# Designing a minibinder for a bacterial glycosyltransferase 2-like domain-containing protein

Target sequence: MKSCEQRADSLSDHNSHHPIVSVLMPCYNSSDTVDGAIDSILRQTMQALEMVIVDDGSDDETPEKLTDWSMKDRRVRVIHQDHAGIVPALNVGLQACRAAFIARMDADDLSDPNRLSKQLGFLEAAPELAGASCLVDVFPPEVVRQGFKVYVDWLNSLVSPEDIHRQMFVESPMAHPSVMIRRAWLERVGGYQDKGWPEDYDLWLRLHLAGARFAKVPQVLLSWREHPGRLTRTDSRYSVENFLRAKSHYLVRGPLRDRGSVIIWGAGQMGGRLSKHLLRDGAPLVAFVDVDPKRVGGQRRGRPVVGPSGLMAIWQQADRPIVLAAVGARGARQLIRAQLKEMGLREGQDWLAAA

Starting binder: MELKDLSKEEKFVLKFVKANYLSDDGWDAEDKKGIKILKKAKKLFINEEGTVDEAIEALKEIAEYFKENGYSEATVEELKDLAEELQKIKNKN

A model of the two together, with the target as the first chain:
Amino acid sequence: MKSCEQRADSLSDHNSHHPIVSVLMPCYNSSDTVDGAIDSILRQTMQALEMVIVDDGSDDETPEKLTDWSMKDRRVRVIHQDHAGIVPALNVGLQACRAAFIARMDADDLSDPNRLSKQLGFLEAAPELAGASCLVDVFPPEVVRQGFKVYVDWLNSLVSPEDIHRQMFVESPMAHPSVMIRRAWLERVGGYQDKGWPEDYDLWLRLHLAGARFAKVPQVLLSWREHPGRLTRTDSRYSVENFLRAKSHYLVRGPLRDRGSVIIWGAGQMGGRLSKHLLRDGAPLVAFVDVDPKRVGGQRRGRPVVGPSGLMAIWQQADRPIVLAAVGARGARQLIRAQLKEMGLREGQDWLAAA
Amino acid sequence: MELKDLSKEEKFVLKFVKANYLSDDGWDAEDKKGIKILKKAKKLFINEEGTVDEAIEALKEIAEYFKENGYSEATVEELKDLAEELQKIKNKN
Repeated sequence: MKSCEQRADSLSDHNSHHPIVSVLMPCYNSSDTVDGAIDSILRQTMQALEMVIVDDGSDDETPEKLTDWSMKDRRVRVIHQDHAGIVPALNVGLQACRAAFIARMDADDLSDPNRLSKQLGFLEAAPELAGASCLVDVFPPEVVRQGFKVYVDWLNSLVSPEDIHRQMFVESPMAHPSVMIRRAWLERVGGYQDKGWPEDYDLWLRLHLAGARFAKVPQVLLSWREHPGRLTRTDSRYSVENFLRAKSHYLVRGPLRDRGSVIIWGAGQMGGRLSKHLLRDGAPLVAFVDVDPKRVGGQRRGRPVVGPSGLMAIWQQADRPIVLAAVGARGARQLIRAQLKEMGLREGQDWLAAA
Repeated sequence: MELKDLSKEEKFVLKFVKANYLSDDGWDAEDKKGIKILKKAKKLFINEEGTVDEAIEALKEIAEYFKENGYSEATVEELKDLAEELQKIKNKN
């Protein structure tokens, strides 16, 4: 009979060759934070893991620190490459992952010690799910800004698959470093793609259109770092307009694919900006709905703007219509949902939230 | 304090606003209020023509306009956070 110490050693060796979870962590110039991120993964109560780290051409102390970690723990595997950007780094790492479950991690965040065990147990109990996120908190408190706090509060409110799928076209519904996804689903959609817009939202939308469903473990299992310089991110990939281009691209290829008529609820700036991309992508836009009497009776993009009472006259004459709700103001989405339900329209079938 | 006199590091707010809110494909305002606000914002955040105080007030005006036009609370608060960052820069100088 193997001793407890021999069994632990055998389990560690077995897990580094045949891990249950691969943790995928891209790194670029992360010398100030990477030790904490790695330590938080290596301290996981679920020990059958590998950590696949891609050093994307760092020019600080990051490569030396990563090499040191790989010498200390055989579960740490480091790939060094010339700087190629986040999408190539993620795909290089994904190709090197061996496990059936892929957990994402960022080099500046911290994972709760029970994160992997709880996400893995959650997914094993729900084989129909493609993946699981979790709730997140943000730190350190002295640098956290109100806009990010508001977004995180919304993000943490999305727990069930229905919550996440209902909001899929509103905003990115899962924090990228908080997800665990079945490798087979990532393979089905071909991994990460670089289309000039947010790479994680692109992945979520492709998985969603392929029929993937997600949920969140309703516990805070990731600490998401806000940096003082986060507002200095000027990469146009993450701009509002590129977010809207991604949303339009996948709306047209998914929920709008078989529709003859698209109606946008919200003729303000968000609805106007979304409609520009939808028209560019060939969506059959026929009308807007708005509650503002100054807009009702006017036009937007050469289409009529009607009040809510005018929607069903358009609907009844339209060819396979769908409504996109493009109003993100607090409480507005709930009011629109109630109005559409009173009209007999079903969320997901007849309308969806798109802002 | 003039926007053109900000250091490279201090100009991060201007670059952020340009990248995230003032792209060429973005603001297609059809109402007179929106067109006026957008023109002012491009002057300040793209051309760097004006003062830090004017940029602070423009961000607050954009935030209110976006609130009235269907943008999320997170977006509205981010614009206010950017105004606060400019205020901190002004206060240090």

Nothing here was measured: every structure and outcome is a computed prediction.

## The fourth helix and the target's Arg145 loop

What happens with proline in place of the binder's Asp81? This fourth-helix aspartate rests against the target's Arg145 and Gln146 and hydrogen-bonds to the backbone of Gln146 and Gly147.

Result: The mutation is predicted to be very harmful, and the starting design stays. The binder has no reliable placement, probably because proline both removes those hydrogen bonds and disrupts the helix.

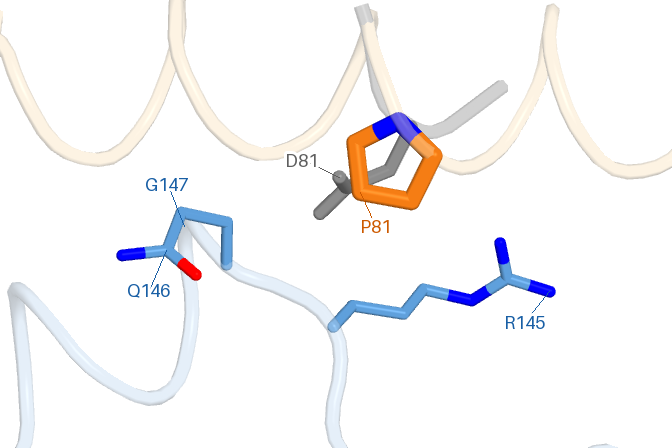
Proline in place of Asp81 near the target's Arg145, Gln146 and Gly147, with the old side chain gray, the new one orange and target residues blue. These views use one predicted model apiece and draw its polar contacts as dashes; some don't hold up in repeat predictions, and the text doesn't count them.

## Aromatic rings in the third and first helices

How about phenylalanine in place of Tyr65? The binder's third-helix tyrosine lies against the target's Gln269 and hydrogen-bonds to it.

Result: Predicted to be very helpful, this mutant becomes the best design so far. The ring still meets Gln269, which now hydrogen-bonds to the backbone of binder Asp28. Removing the hydroxyl may free the glutamine for a better partner.

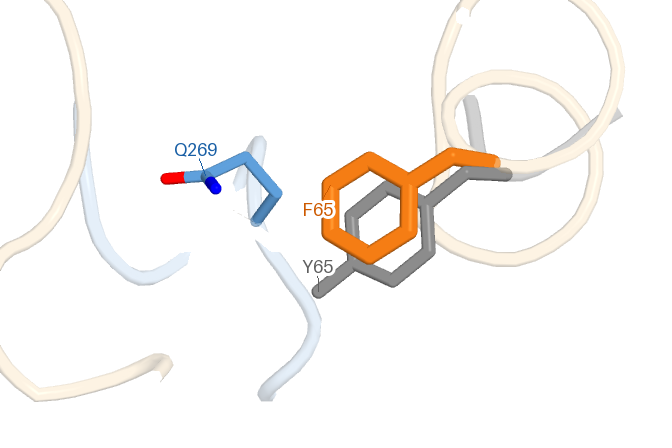
Phenylalanine in place of Tyr65, beside the target's Gln269.

What does tyrosine in place of Phe16 do? This first-helix ring leans on the target's Arg233.

Result: The swap is predicted to be harmless but brings no gain, so Phe16 stays. Tyrosine only grazes the target's Arg233 and Thr234, and its hydroxyl apparently finds no useful partner.

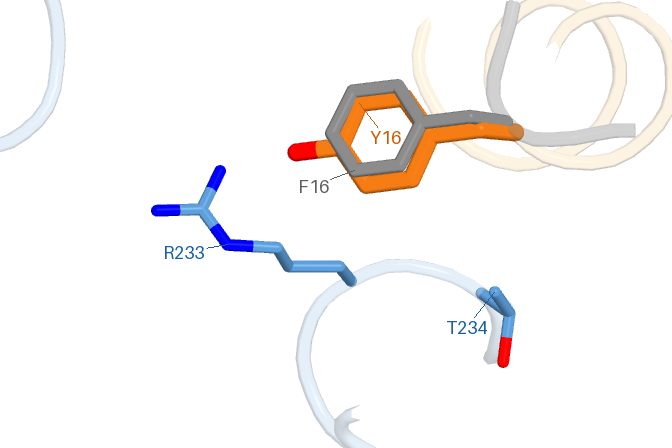
Tyrosine in place of Phe16, near the target's Arg233 and Thr234.

## Acidic residues along the fourth helix

What about alanine in place of the binder's Glu85, which forms a salt bridge with the target's Arg145?

Result: This is predicted to be very harmful, and it is dropped. Alanine makes no lasting contact, and farther away the binder loses the Asp25 salt bridge to target Arg245 and the Asp28 bond to Gln269. The Glu85 charge pair may help position the whole binder.

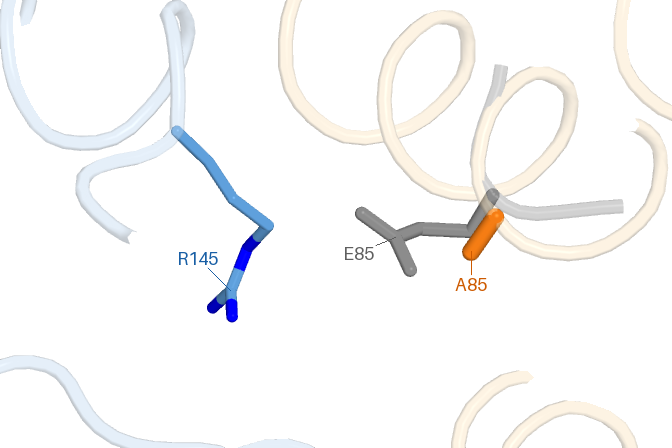
Alanine in place of Glu85, near the target's Arg145.

How does a mutant fare with tryptophan in place of Glu73 and alanine in place of Asp81? Binder Glu73 touches the target's Val150 and pairs with Arg330, while Asp81 holds the backbone of Gln146 and Gly147.

Result: Together they are predicted to be very harmful, and neither is kept. The complex has no dependable arrangement. Losing polar anchors at both sites could explain this, though the effects cannot be separated.

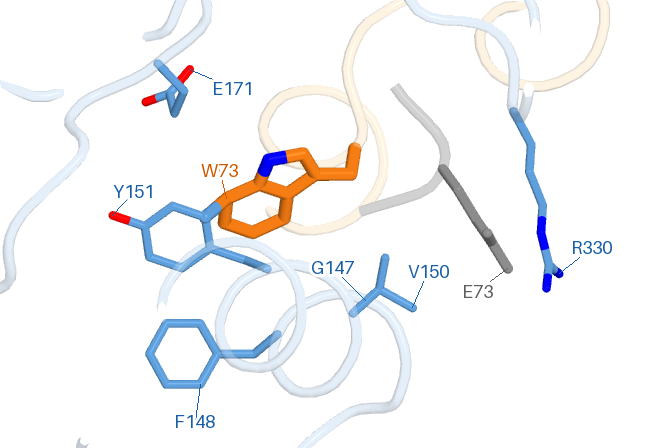
Tryptophan in place of Glu73, with target residues including Val150, Tyr151 and Arg330.

## The end of the first helix and the following loop

What comes of proline in place of the binder's Tyr21, whose ring lies on the target's Val240?

Result: The change is predicted to be harmful and is set aside. Proline has no consistent contact, and neighboring Asn20 loses its hydrogen bonds to the target's Arg233 and Val240. Lost packing and a distorted helix end are both plausible causes.

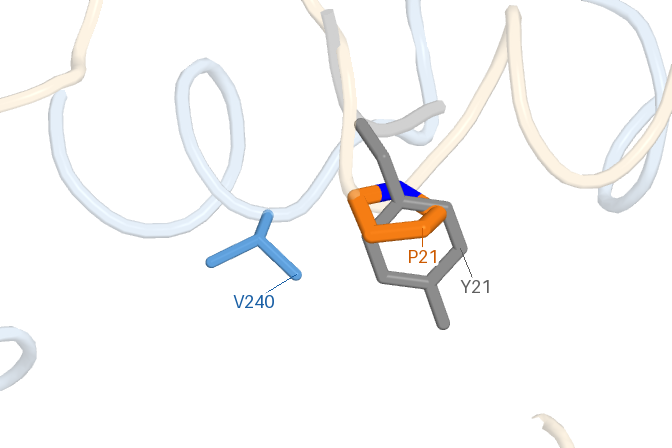
Proline in place of Tyr21, near the target's Val240.

What if the binder has leucine in place of Asn20 and tryptophan in place of Asp28? Asn20 hydrogen-bonds to the target backbone at Arg233 and Val240. Asp28, in the loop, forms salt bridges with the target's Arg300 and Arg301, and its backbone bonds to Gln269.

Result: This pair is predicted to be very harmful and is discarded. No trustworthy complex emerges, perhaps because hydrophobic side chains cannot satisfy these polar partners. Either mutation could be responsible.

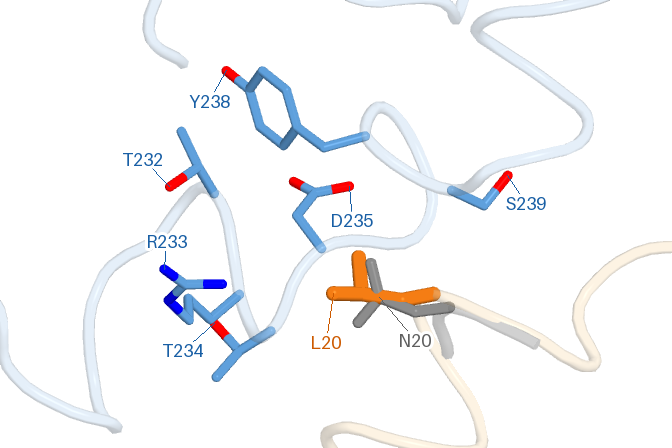
Leucine in place of Asn20, with the target's Thr232 to Asp235, Tyr238 and Ser239.

## Polar contacts and small side chains across the interface

How do glutamate in place of Asp31 and tyrosine in place of Glu85 fare? The binder's loop residue Asp31 hydrogen-bonds to the target's Gln269, and Glu85 pairs with Arg145.

Result: The combination is predicted to be harmful, so both are dropped. Glu31 switches to a salt bridge with target Arg300, Tyr85 settles against Leu231, and binder Phe16 and Asn20 let go of Arg233. Losing the Arg145 pairing may matter, as with alanine, but Glu31 could contribute too.

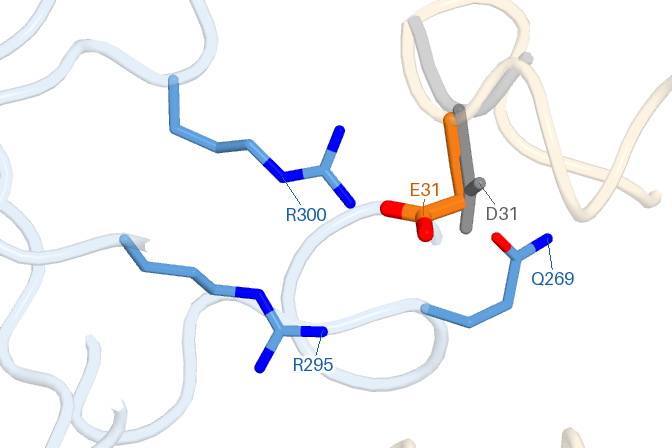
Glutamate in place of Asp31, with the target's Gln269, Arg295 and Arg300.

What about valine in place of Ala19 with leucine in place of Glu78? Binder Ala19 brushes the target's Thr234 to Ser236 and Ser239, while fourth-helix Glu78 forms a salt bridge with Arg233.

Result: Also predicted to be harmful, this mutant is not kept. Valine nestles against the target's Thr234 and Ser236, but leucine only skims Gly147 and Leu231, and binder Phe16 and Asn20 again release Arg233. Glu78 may hold that arginine in position, or valine may crowd the loop.

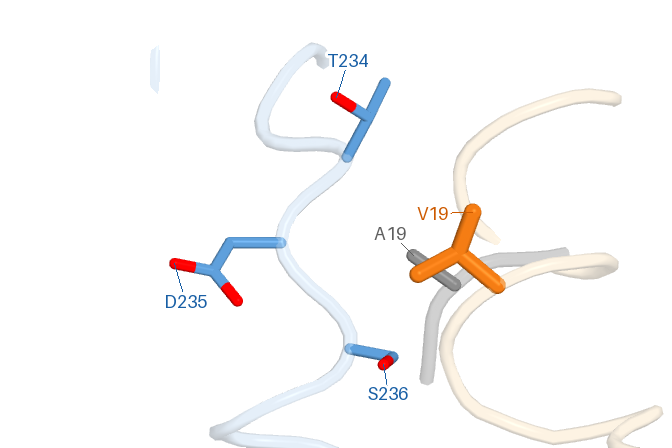
Valine in place of Ala19, beside the target's Thr234, Asp235 and Ser236.

What follows from methionine in place of Phe66 and asparagine in place of Asp81? Third-helix Phe66 lightly touches the target's Arg273, and Asp81 bonds to the backbone of Gln146 and Gly147.

Result: The pair is predicted to be very harmful and is left behind. The binder's position becomes uncertain. Asparagine keeps aspartate's shape without its charge, so the charge may matter, although methionine might instead unsettle the binder's core.

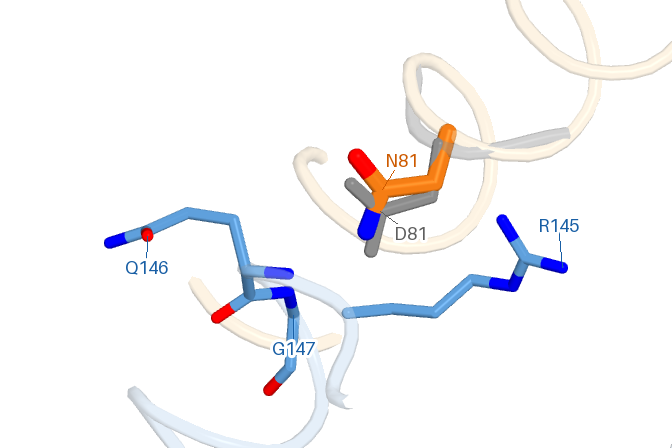
Asparagine in place of Asp81, near the target's Arg145, Gln146 and Gly147.

What does proline in place of Ala74 do? This alanine, early in the binder's fourth helix, sits against the target's Val150 and Tyr151.

Result: Proline is predicted to be very harmful, so alanine stays. The local contacts survive and do not explain the outcome. Binder Asn20 and Asp28 lose backbone hydrogen bonds to the target's Val240 and Gln269, suggesting a wider shift.

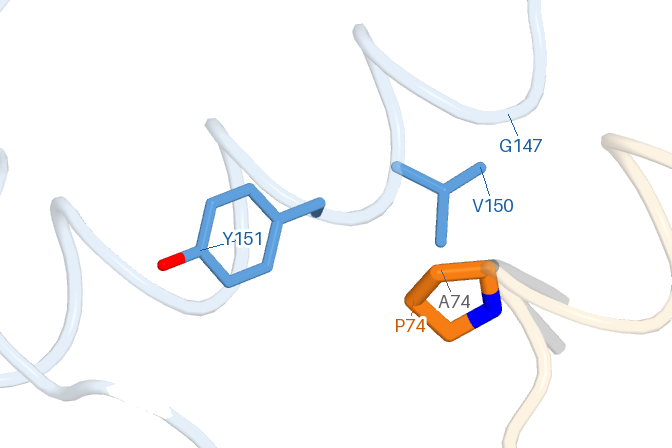
Proline in place of Ala74, with the target's Gly147, Val150 and Tyr151.

## The first helix and the target's Pro228 to Val240 stretch

How about leucine in place of Phe12 and arginine in place of Asn20? Binder Phe12 rests on the target's Pro228, and Asn20 bonds to the backbone of Arg233 and Val240.

Result: These mutations are predicted to be very helpful, and both join Phe65 in the best design so far. Leucine still touches Pro228. Arginine keeps the backbone bond to Val240, lies along Ser239 and Val240, and hydrogen-bonds to the backbone of Thr232 and Tyr238. Its reach and hydrogen-bond donors plausibly suit these carbonyls, but neither mutation was tried alone.

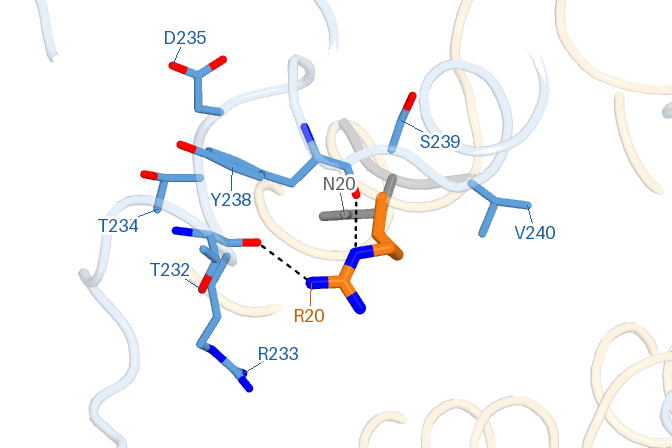
Arginine in place of Asn20, with the target's Thr232 to Asp235 and Tyr238 to Val240.

## The fourth helix and the target's Val150

What happens with tyrosine in place of the binder's Glu77, which lies against the target's Gln146?

Result: Tyrosine is predicted to be helpful and is carried forward. It touches both Gln146 and Val150, probably covering that surface better than glutamate. Elsewhere, binder Trp27 and Tyr71 gain contacts with target Gln269, while Asp25 and Asp28 lose backbone hydrogen bonds.

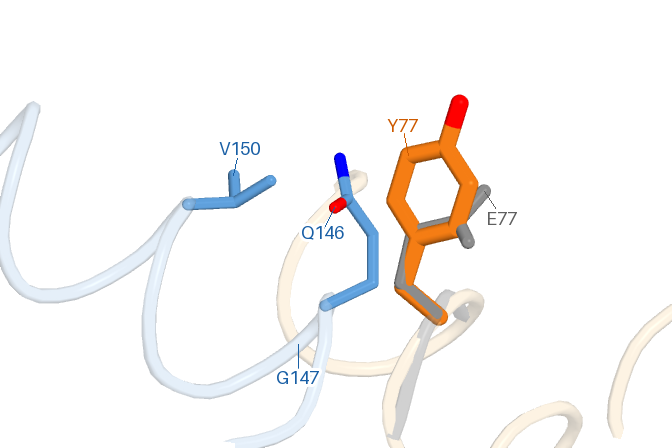
Tyrosine in place of Glu77, with the target's Gln146, Gly147 and Val150.

## What this target wants

The best design overall carries Leu12, Arg20, Phe65 and Tyr77, and is predicted to be a large improvement on the start.

Final binder: MELKDLSKEEKLVLKFVKARYLSDDGWDAEDKKGIKILKKAKKLFINEEGTVDEAIEALKEIAEFFKENGYSEATVYELKDLAEELQKIKNKN

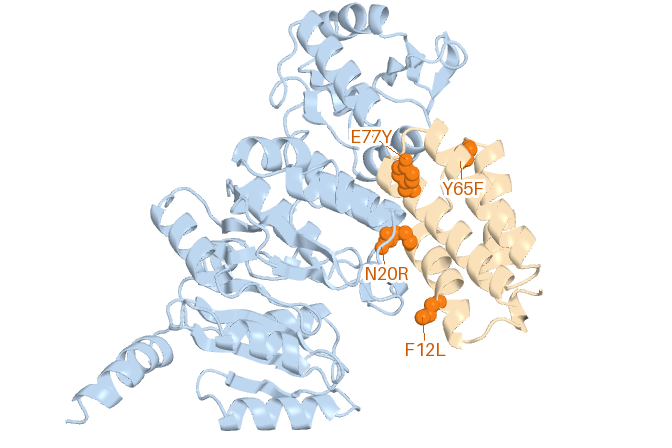
The whole final complex, with the target pale blue, the binder pale orange and side chains that differ from the start as orange spheres.

The predictions favor aromatic rings at binder positions 21, 65 and 77, against the target's Val240, Gln269 and Val150, with no hydroxyl at 65. They favor arginine at 20, reaching for the target backbone, at least alongside Leu12.

The binder's acidic Asp25, Asp28 and Glu30 complement the target's basic Arg245, Lys276, Arg280, Arg300 and Arg301. Binder residues 69 to 71 add hydrogen bonds around target Gln269 and Gly328. Asp81 appears to be an anchor, since every mutant lacking it loses a reliable placement. Glu85 also looks worth keeping, although its salt bridge is absent from the final model.

The predictions argue against proline at binder positions 21, 74 and 81 and, less certainly, against trading the acids at 28, 73 and 78 for hydrophobic side chains.